The surface this binder covers on its target, a DUF3718 domain-containing protein from Gammaproteobacteria, is made of helices and the loops between them. It offers hydrophobic side chains, acidic groups and stretches of exposed backbone.

The target sequence is: MKFFASILASFLVVMTLSYSPAVKSADVGALLAGICDNVAADNKGRFRKKLKEAGVKLRDIYDGISCGGQNLVRHAIKTGSAKTGAYIVKRMPASHFAGSGDAEWATGNGFADSPIVTAIAER

The binder is a nanobody, and it starts as: AVQLQASGGGFVQPGGSLRLSCAASGFTSPIFLMGWFRQAPGKEREFVSAILMNGSNAYYADSVKGRFTISRDNSKNTVYLQMNSLRAEDTATYYCAAYLKFNDYNPDEEDYWGQGTQVTVSS

Computed backbone of the complex, before any changes:
């Protein structure tokens, strides 16, 4: 289960009480839980299956999902997830990447040779 | 100040209906996702329903599918939960939550919660 220290108001109190898990509950995130791990594992099949099971289109959820502070395509670049990253690039509108800064970010962070950067440029 | 104001709870007999509302105010950025959770005494908080605020996708826990319907009115930044065919096991405090962005690795980051509204189903 993903972690969350979320119920922020109780963060310190929960830590001083014996226990934890202020239940988290899989919060609303349970619907999309594991999407970042499926990208990191370059598991395109599980990634697609998760979207299908949730009944969402990638373009509708892309801007609302973060993987530890990274958007999905940067997460794929950082983890070397070439198959899933290329899929993400292909399933988003071409205009999404114009001006997004993702290729520049990749180059500035040492990922200039990523095939995902090439895929962004080809859109 | 950011607020989530939940209302509409009450006492109802089994088989009855209630409609919960959650109005969001004070947000300066668009809300990505809103949803409902519930917690009965002595139990962990559990997911009930959620809706994407930029689309029509709605999600439900298996225990409420077919009986509960979530909807939204973006002009009022409000979501509703229509609860039909209520059962004793639906008795709980119902909490509304909103997410500006869902961080899959830290699902509680940047979430917002309202105070609960009590739903009691008893004959």
């Amino acid at each position: 289960m993903k972690f969350f220290a979320s119920i922020l108001a109780s963060f310190l109190v929960v830590m001083t009480l014996s226990y934890s898990p202020a239940v988290k509950s899989a919060d609303v995130g349970a619907l999309l839980a594991g999407i970042c791990d499926n990208v990191a594992a370059d598991n395109k099949g599980r990634f697609r299956k998760k979207l299908k099971e949730a009944g969402v289109k990638l373009r509708d959820i892309y801007d609302g999902i973060s993987c530890g502070g990274q958007n999905l395509v940067r997460h794929a670049i950082k983890t070397g997830s070439a198959k899933t990253g290329a899929y993400i690039v292909k399933r988003m509108p071409a205009s999404h990447f114009a001006g997004s800064g993702d290729a520049e970010w990749a180059t500035g962070n040492g990922f200039a040779d990523s095939p995902i950067v090439t895929a962004i440029a080809e859109r | 100040a950011v607020q989530l104001q939940a209302s509409g709870g009450g006492f109802v007999q089994p088989g009855g209906s209630l409609r919960l509302s959650c109005a969001a105010s004070g947000f300066t950025s668009p809300i990505f996702l809103m949803g409902w959770f519930r917690q009965a005494p002595g139990k962990e908080r559990e997911f009930v329903s959620a809706i994407l605020m930029n689309g029509s996708n709605a999600y439900y826990a298996d225990s409420v599918k077919g009986r509960f319907t979530i909807s939204r009115d973006n002009s009022k930044n409000t979501v509703y939960l229509q609860m039909n065919s209520l059962r004793a096991e639906d008795t709980a405090t119902y909490y509304c939550a909103a997410y500006l962005k869902f961080n899959d690795y830290n699902p509680d980051e940047e979430d917002y919660w309202g105070q609960g509204t009590q739903v009691t189903v008893s004959s």

Residues are numbered sequentially along each chain, not by an antibody scheme. Every complex here is a computed model, and every outcome is a prediction rather than a measurement.

Begin in CDR3, where the binder's Phe102 rests against target Gly29, Leu32 and Ile65 and pairs its backbone with those of Gly64 and Ser66. Is the F102N candidate predicted to bind more strongly than the start? No, it appears to bind more weakly. The model cannot place it reliably, but a small polar amide is probably a poor substitute for a ring on this hydrophobic patch.

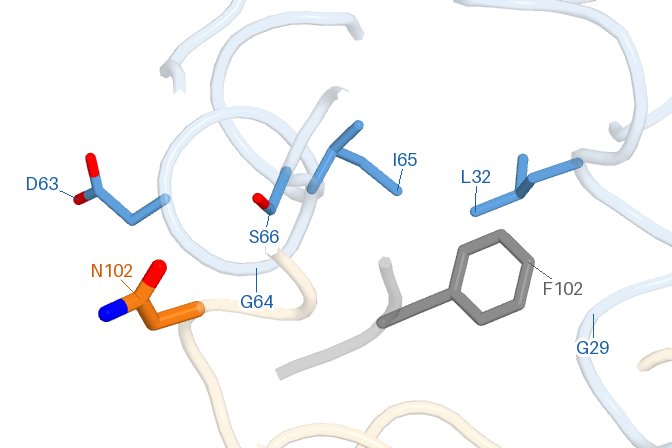
F102N on the earlier pose, with the old side chain gray, the new one orange, and target residues including Gly29, Leu32 and Ile65 blue. Throughout, dashed lines are the polar contacts of just the one model drawn; the text follows the consensus of the predictions, so the two can differ.

In CDR2, Leu52 only grazes target Val56 and Ile61. Does L52M improve complementarity? No, predicted binding worsens. No dependable pose emerges, so contacts cannot tell us why.

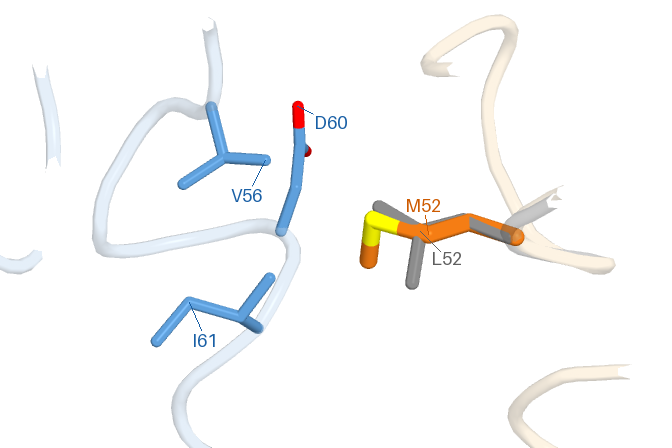
L52M on the earlier pose, beside target Val56, Asp60 and Ile61.

Asn103 in CDR3 lies against target Ser66 and hydrogen-bonds to the Gly68 backbone. How would you characterise the impact of N103I on the bound state? It is predicted to be destabilised. The new arrangement is uncertain, though isoleucine's side chain cannot form that hydrogen bond, which may account for the loss.

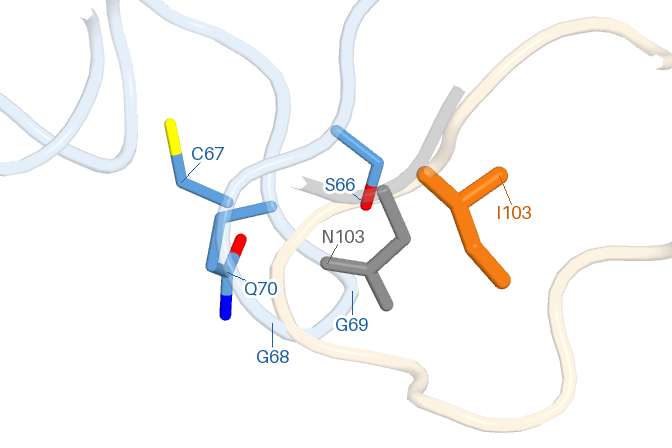
N103I on the earlier pose, near target Ser66, Cys67 and Gly68.

Now pair L52F, at that lightly touching CDR2 position, with Y105N in CDR3. Binder Tyr105 covers target Cys36, Cys67, Gly68 and His75 and hydrogen-bonds to Asp37 and His75. Does the pair compromise binding relative to the start, still the current lead? Yes, it is predicted to. With simultaneous edits and no trustworthy pose, we cannot blame either one alone.

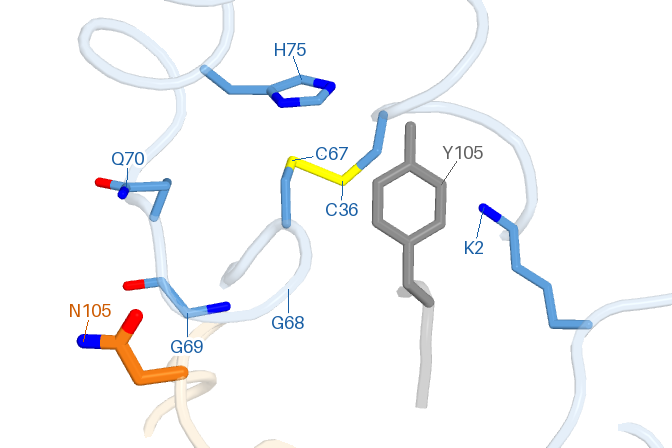
Y105N on the earlier pose, near target Cys36, Cys67, Gly68 and His75.

Take L52I together with N57Y, both in CDR2. Leu52 brushes target Val56 and Ile61, while binder Asn57 hydrogen-bonds to the backbone of target Gly55. What do you predict for target engagement? Probably far stronger engagement, and this candidate becomes the current lead.

The pose shifts, and Ile52 settles against target Ile61. Tyr57 spreads over target Gly55, Val56 and Asp60, hydrogen-bonding to Asp60 and the Lys57 backbone. A ring tipped with a hydroxyl plausibly suits this partly polar surface, although this comparison cannot divide the credit between the edits.

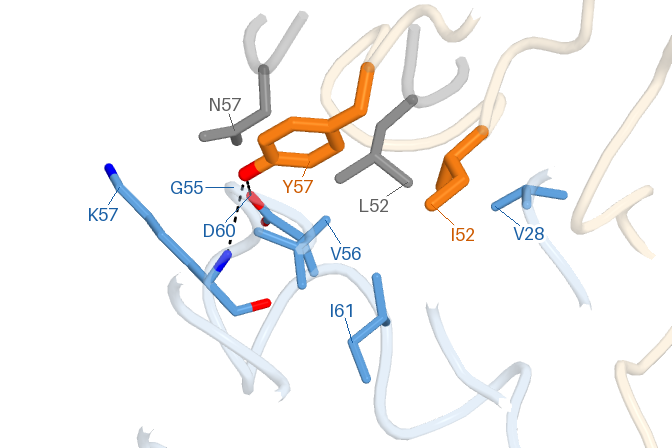
N57Y and L52I with target Val28, Gly55, Val56, Lys57, Asp60 and Ile61.

Tyr99 in CDR3 has no lasting contact with the target. Would you keep Y99L or drop it? Keep it; predicted binding improves, and the edit joins the current lead. In a shifted pose, Leu99 meets target Phe4, and binder Tyr105 gains packing against target Asp37. The benefit may come from the new hydrophobic contact, the repositioning, or both.

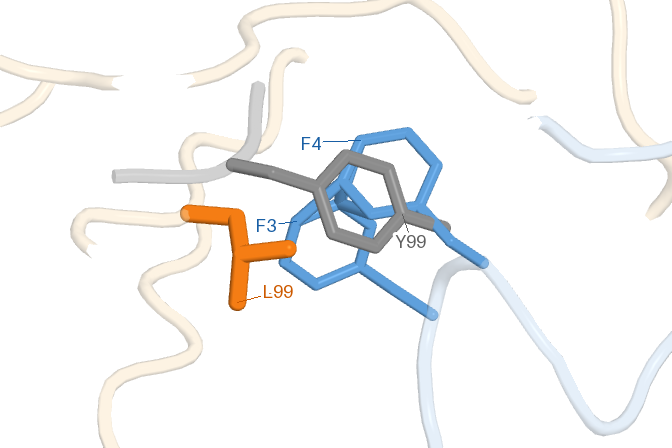
Y99L beside target Phe3 and Phe4.

Asp111 in CDR3 touches target Phe3 and hydrogen-bonds to its backbone. Is D111E predicted to bind more strongly? No, it appears comparable, so the current lead stands. Glu111 still touches Phe3 but loses the hydrogen bond, and binder Lys101 loses its bond to the backbone of target Asp63. Neither bond seems decisive.

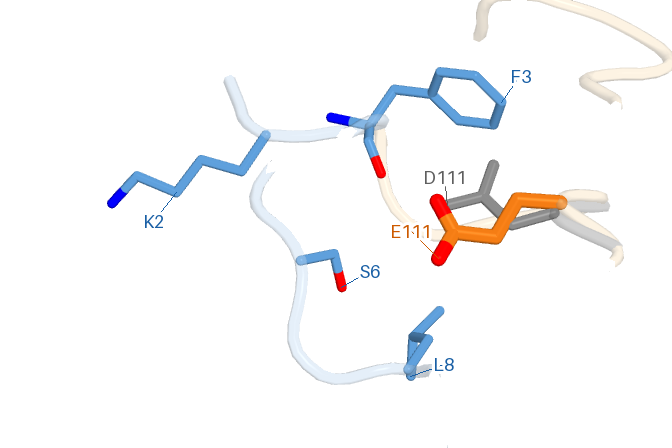
D111E near target Lys2 and Phe3, with the old binder laid onto the new pose.

Its neighbour Glu110 makes no consistent contact with the target. Does E110Y improve the fit at the interface? Yes, modelled binding improves, and we carry the edit forward. Tyr110 only skims target Asp27, but the pose moves. Binder Lys101 gains packing on target Ser66 while losing its bond to the Asp63 backbone. Binder Phe102 leaves target Ala33, and binder Asn103 loses its bond to target Gly68. These contacts hardly explain the gain; removing a negative charge near Asp27 may help.

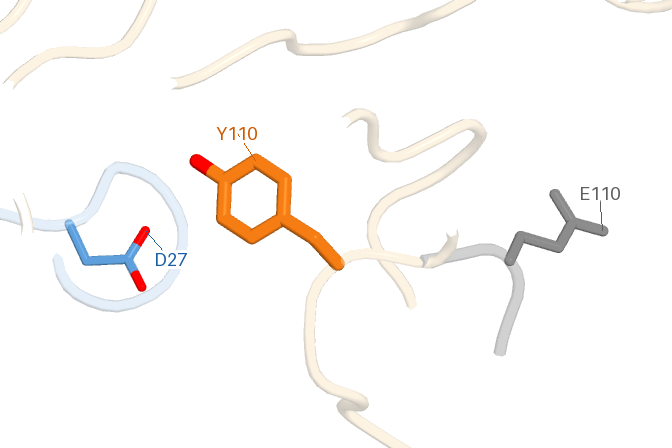
E110Y near target Asp27, with the old binder laid onto the new pose.

Return to binder Tyr57, lying across target Gly55, Val56 and Asp60 and bonded to Asp60 and the Lys57 backbone. What does Y57W do to the bound state? It is predicted to destabilise it greatly. Trp57 still touches Gly55 and Val56 and bonds to Asp60, but loses the Lys57 bond and the Asp60 packing. As the pose shifts, binder Phe32 and Tyr105 lose packing on target Leu32 and Asp37 respectively, though binder Lys101 regains its bond to target Asp63. The larger ring probably cannot match tyrosine's geometry.

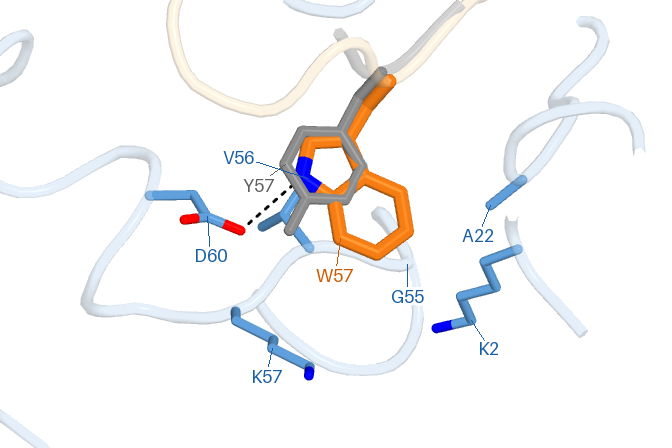
Y57W near target Gly55, Val56, Lys57 and Asp60, with the old binder laid onto the new pose.

Y57F removes just the hydroxyl from the tyrosine that bonds to target Lys57 and Asp60. Does it compromise binding relative to the current lead? Yes, the predicted loss is large. Phe57 retains only the packing on target Gly55 and Val56, and binder Asn54 also loses its hold on Asp60. The hydroxyl appears to anchor this part of CDR2.

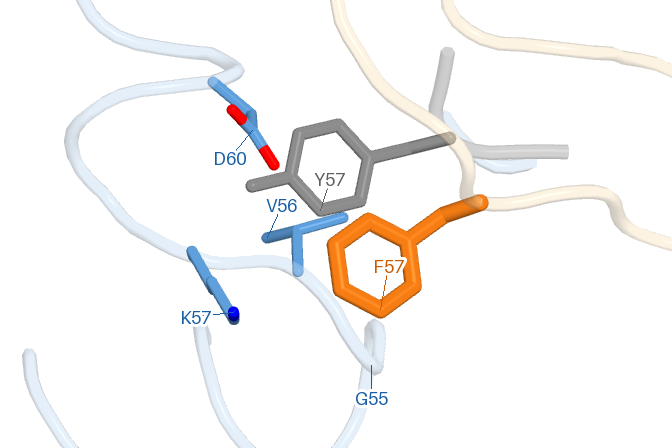
Y57F with target Gly55, Val56, Lys57 and Asp60.

Combine Y57F with Y59F, also in CDR2, where Tyr59 sits against target Val28 and Leu31 and hydrogen-bonds to the Ala54 backbone. What consequence do you expect for engagement? It is predicted to be far weaker. Both rings retain packing but lose their hydrogen bonds. The pose shifts, taking binder Ile52 off target Val28 and Ile61 and costing binder Asn54 its packing on target Asp60. Since Y57F alone is already so costly, the share of Y59F remains unknown.

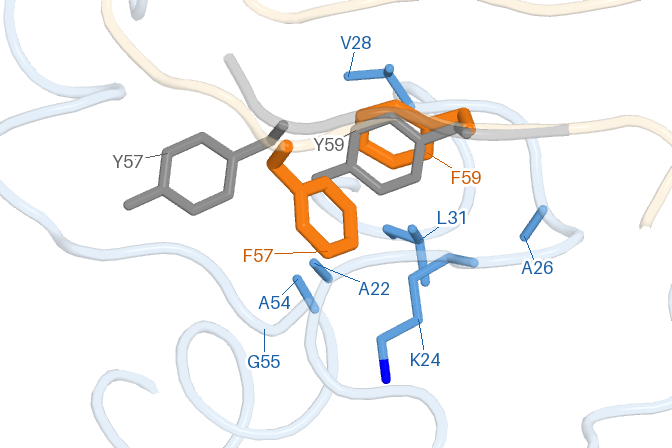
Y57F and Y59F near target Val28, Leu31, Ala54 and Gly55, with the old binder laid onto the new pose.

Y57T exchanges the ring covering target Gly55, Val56 and Asp60 for a short side chain with a hydroxyl. Would you keep it or drop it? Drop it; predicted binding suffers, though less than with phenylalanine or tryptophan. Thr57 touches target Val56 and hydrogen-bonds to the Gly55 backbone, while binder Asn54 loses packing on Asp60. Threonine seems too short to reach tyrosine's polar partners, but its substitute bond may soften the loss.

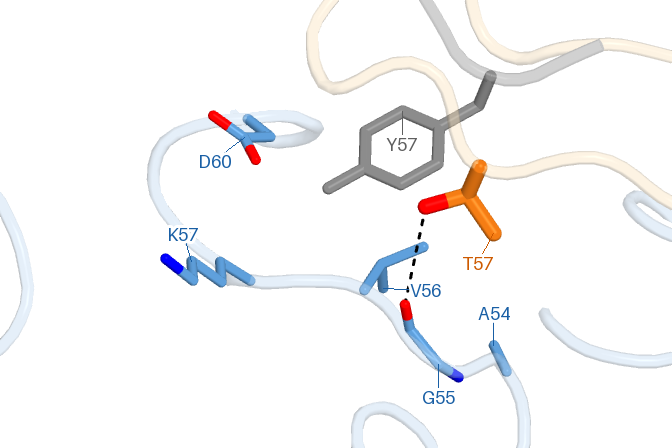
Y57T with target Gly55, Val56, Lys57 and Asp60.

In the current lead, binder Asp111 no longer holds any persistent target contact. Is D111V predicted to bind more strongly? No, it looks about the same and is not carried forward. Val111 finds no regular partner either, suggesting a tolerant position. Binder Phe32 gains target Ile65 and binder Asn103 recovers its bond to target Gly68, without evident benefit.

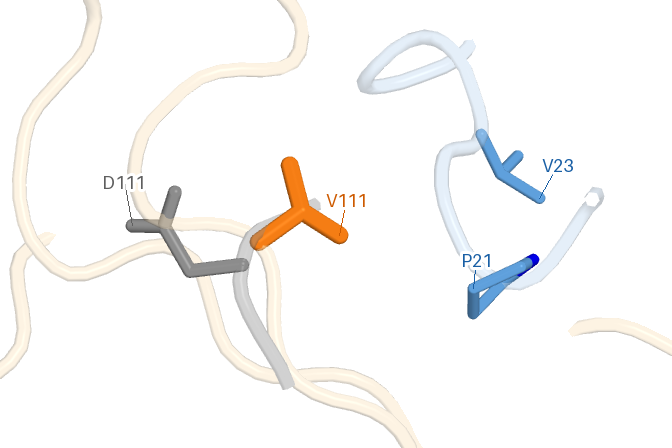
D111V with target Pro21 and Val23, the old binder laid onto the new pose.

In CDR1, Phe32 nestles against target Leu32, Ile61 and Gly64. Does F32Y improve complementarity? No, computed binding worsens sharply. Tyr32 keeps Ile61 and Gly64 but loses Leu32. Binder Ile52 also leaves target Val28, while binder Lys101 loses its packing, and Asp104 its backbone pairing, with target Ser66. An added hydroxyl probably fits poorly in this hydrophobic spot and disturbs the neighbouring loops.

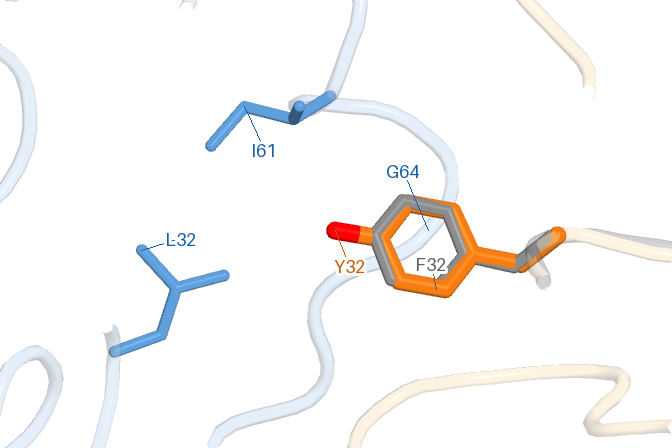
F32Y near target Leu32, Ile61 and Gly64, with the old binder laid onto the new pose.

Binder Tyr105 now lies against target Cys36, Asp37, Cys67 and His75, hydrogen-bonding to Asp37, His75 and the Cys36 backbone. How does Y105H affect the bound state? It is predicted to be essentially unaltered, and the current lead stays. His105 has no stable contact, and binder Asp104 loses its packing on target Ala33 and its pairing with Ser66 while nearing the like charge of Asp37. The contacts do not explain this tolerance.

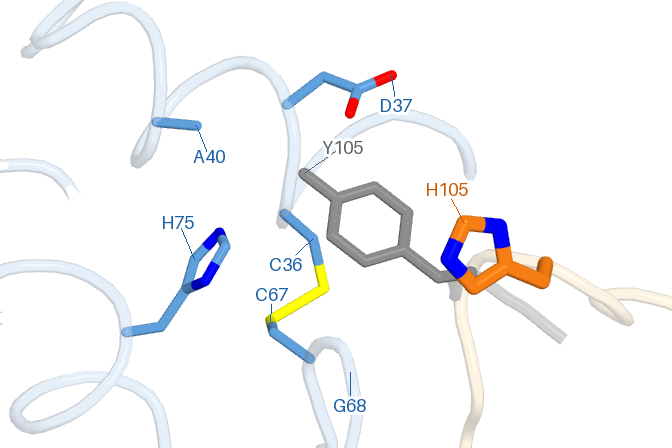
Y105H with target Cys36, Asp37, Cys67 and His75.

Binder Phe102 still covers target Gly29, Leu32 and Ile65, its backbone paired with Gly64 and Ser66. Does F102Q compromise binding? Yes, it is expected to. Gln102 preserves the backbone bonds and the Ile65 contact but loses Gly29 and Leu32. Binder Asp104 loses packing on target Ala33 and Gly34 and its bond to Ile35, although binder Lys101 regains its bond to target Asp63. As with asparagine, the likely cost is the missing hydrophobic ring.

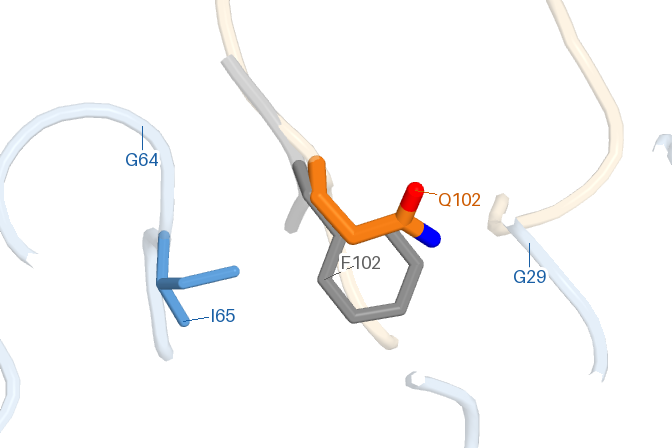
F102Q near target Gly29, Gly64 and Ile65, with the old binder laid onto the new pose.

The best candidate overall carries L52I, N57Y, Y99L and E110Y. It is predicted to bind far better than the start, with a confidently modelled interface.

Its sequence is: AVQLQASGGGFVQPGGSLRLSCAASGFTSPIFLMGWFRQAPGKEREFVSAIIMNGSYAYYADSVKGRFTISRDNSKNTVYLQMNSLRAEDTATYYCAALLKFNDYNPDEYDYWGQGTQVTVSS

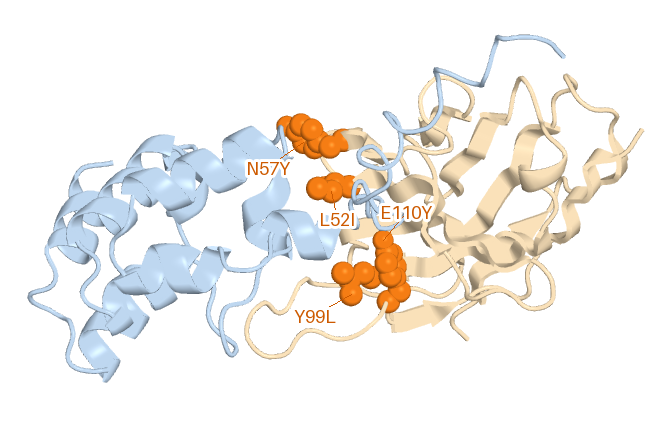
The final complex, with the target pale blue, the binder pale orange and the side chains that differ from the start as orange spheres.

So what does this target want from a binder? The predictions favor phenylalanine at binder positions 32 and 102, against the hydrophobic patch around target Leu32, Ile61 and Ile65. They favor tyrosine at 57, with its ring on target Gly55 and Val56 and its hydroxyl reaching Asp60 and the Lys57 backbone, accompanied by isoleucine at binder position 52. Binder Leu99 and Tyr110 are also preferred, perhaps indirectly, since neither is a firm contact in the final model. Binder Asn54, Tyr59 and Asp104 hydrogen-bond to the target backbone, though none is tested alone, while position 111 tolerates glutamate or valine and 105 tolerates histidine.

The predictions argue against polar amides at binder position 102, an added hydroxyl at 32, methionine at 52 and isoleucine at 103, and against enlarging Tyr57, shortening it or removing its hydroxyl.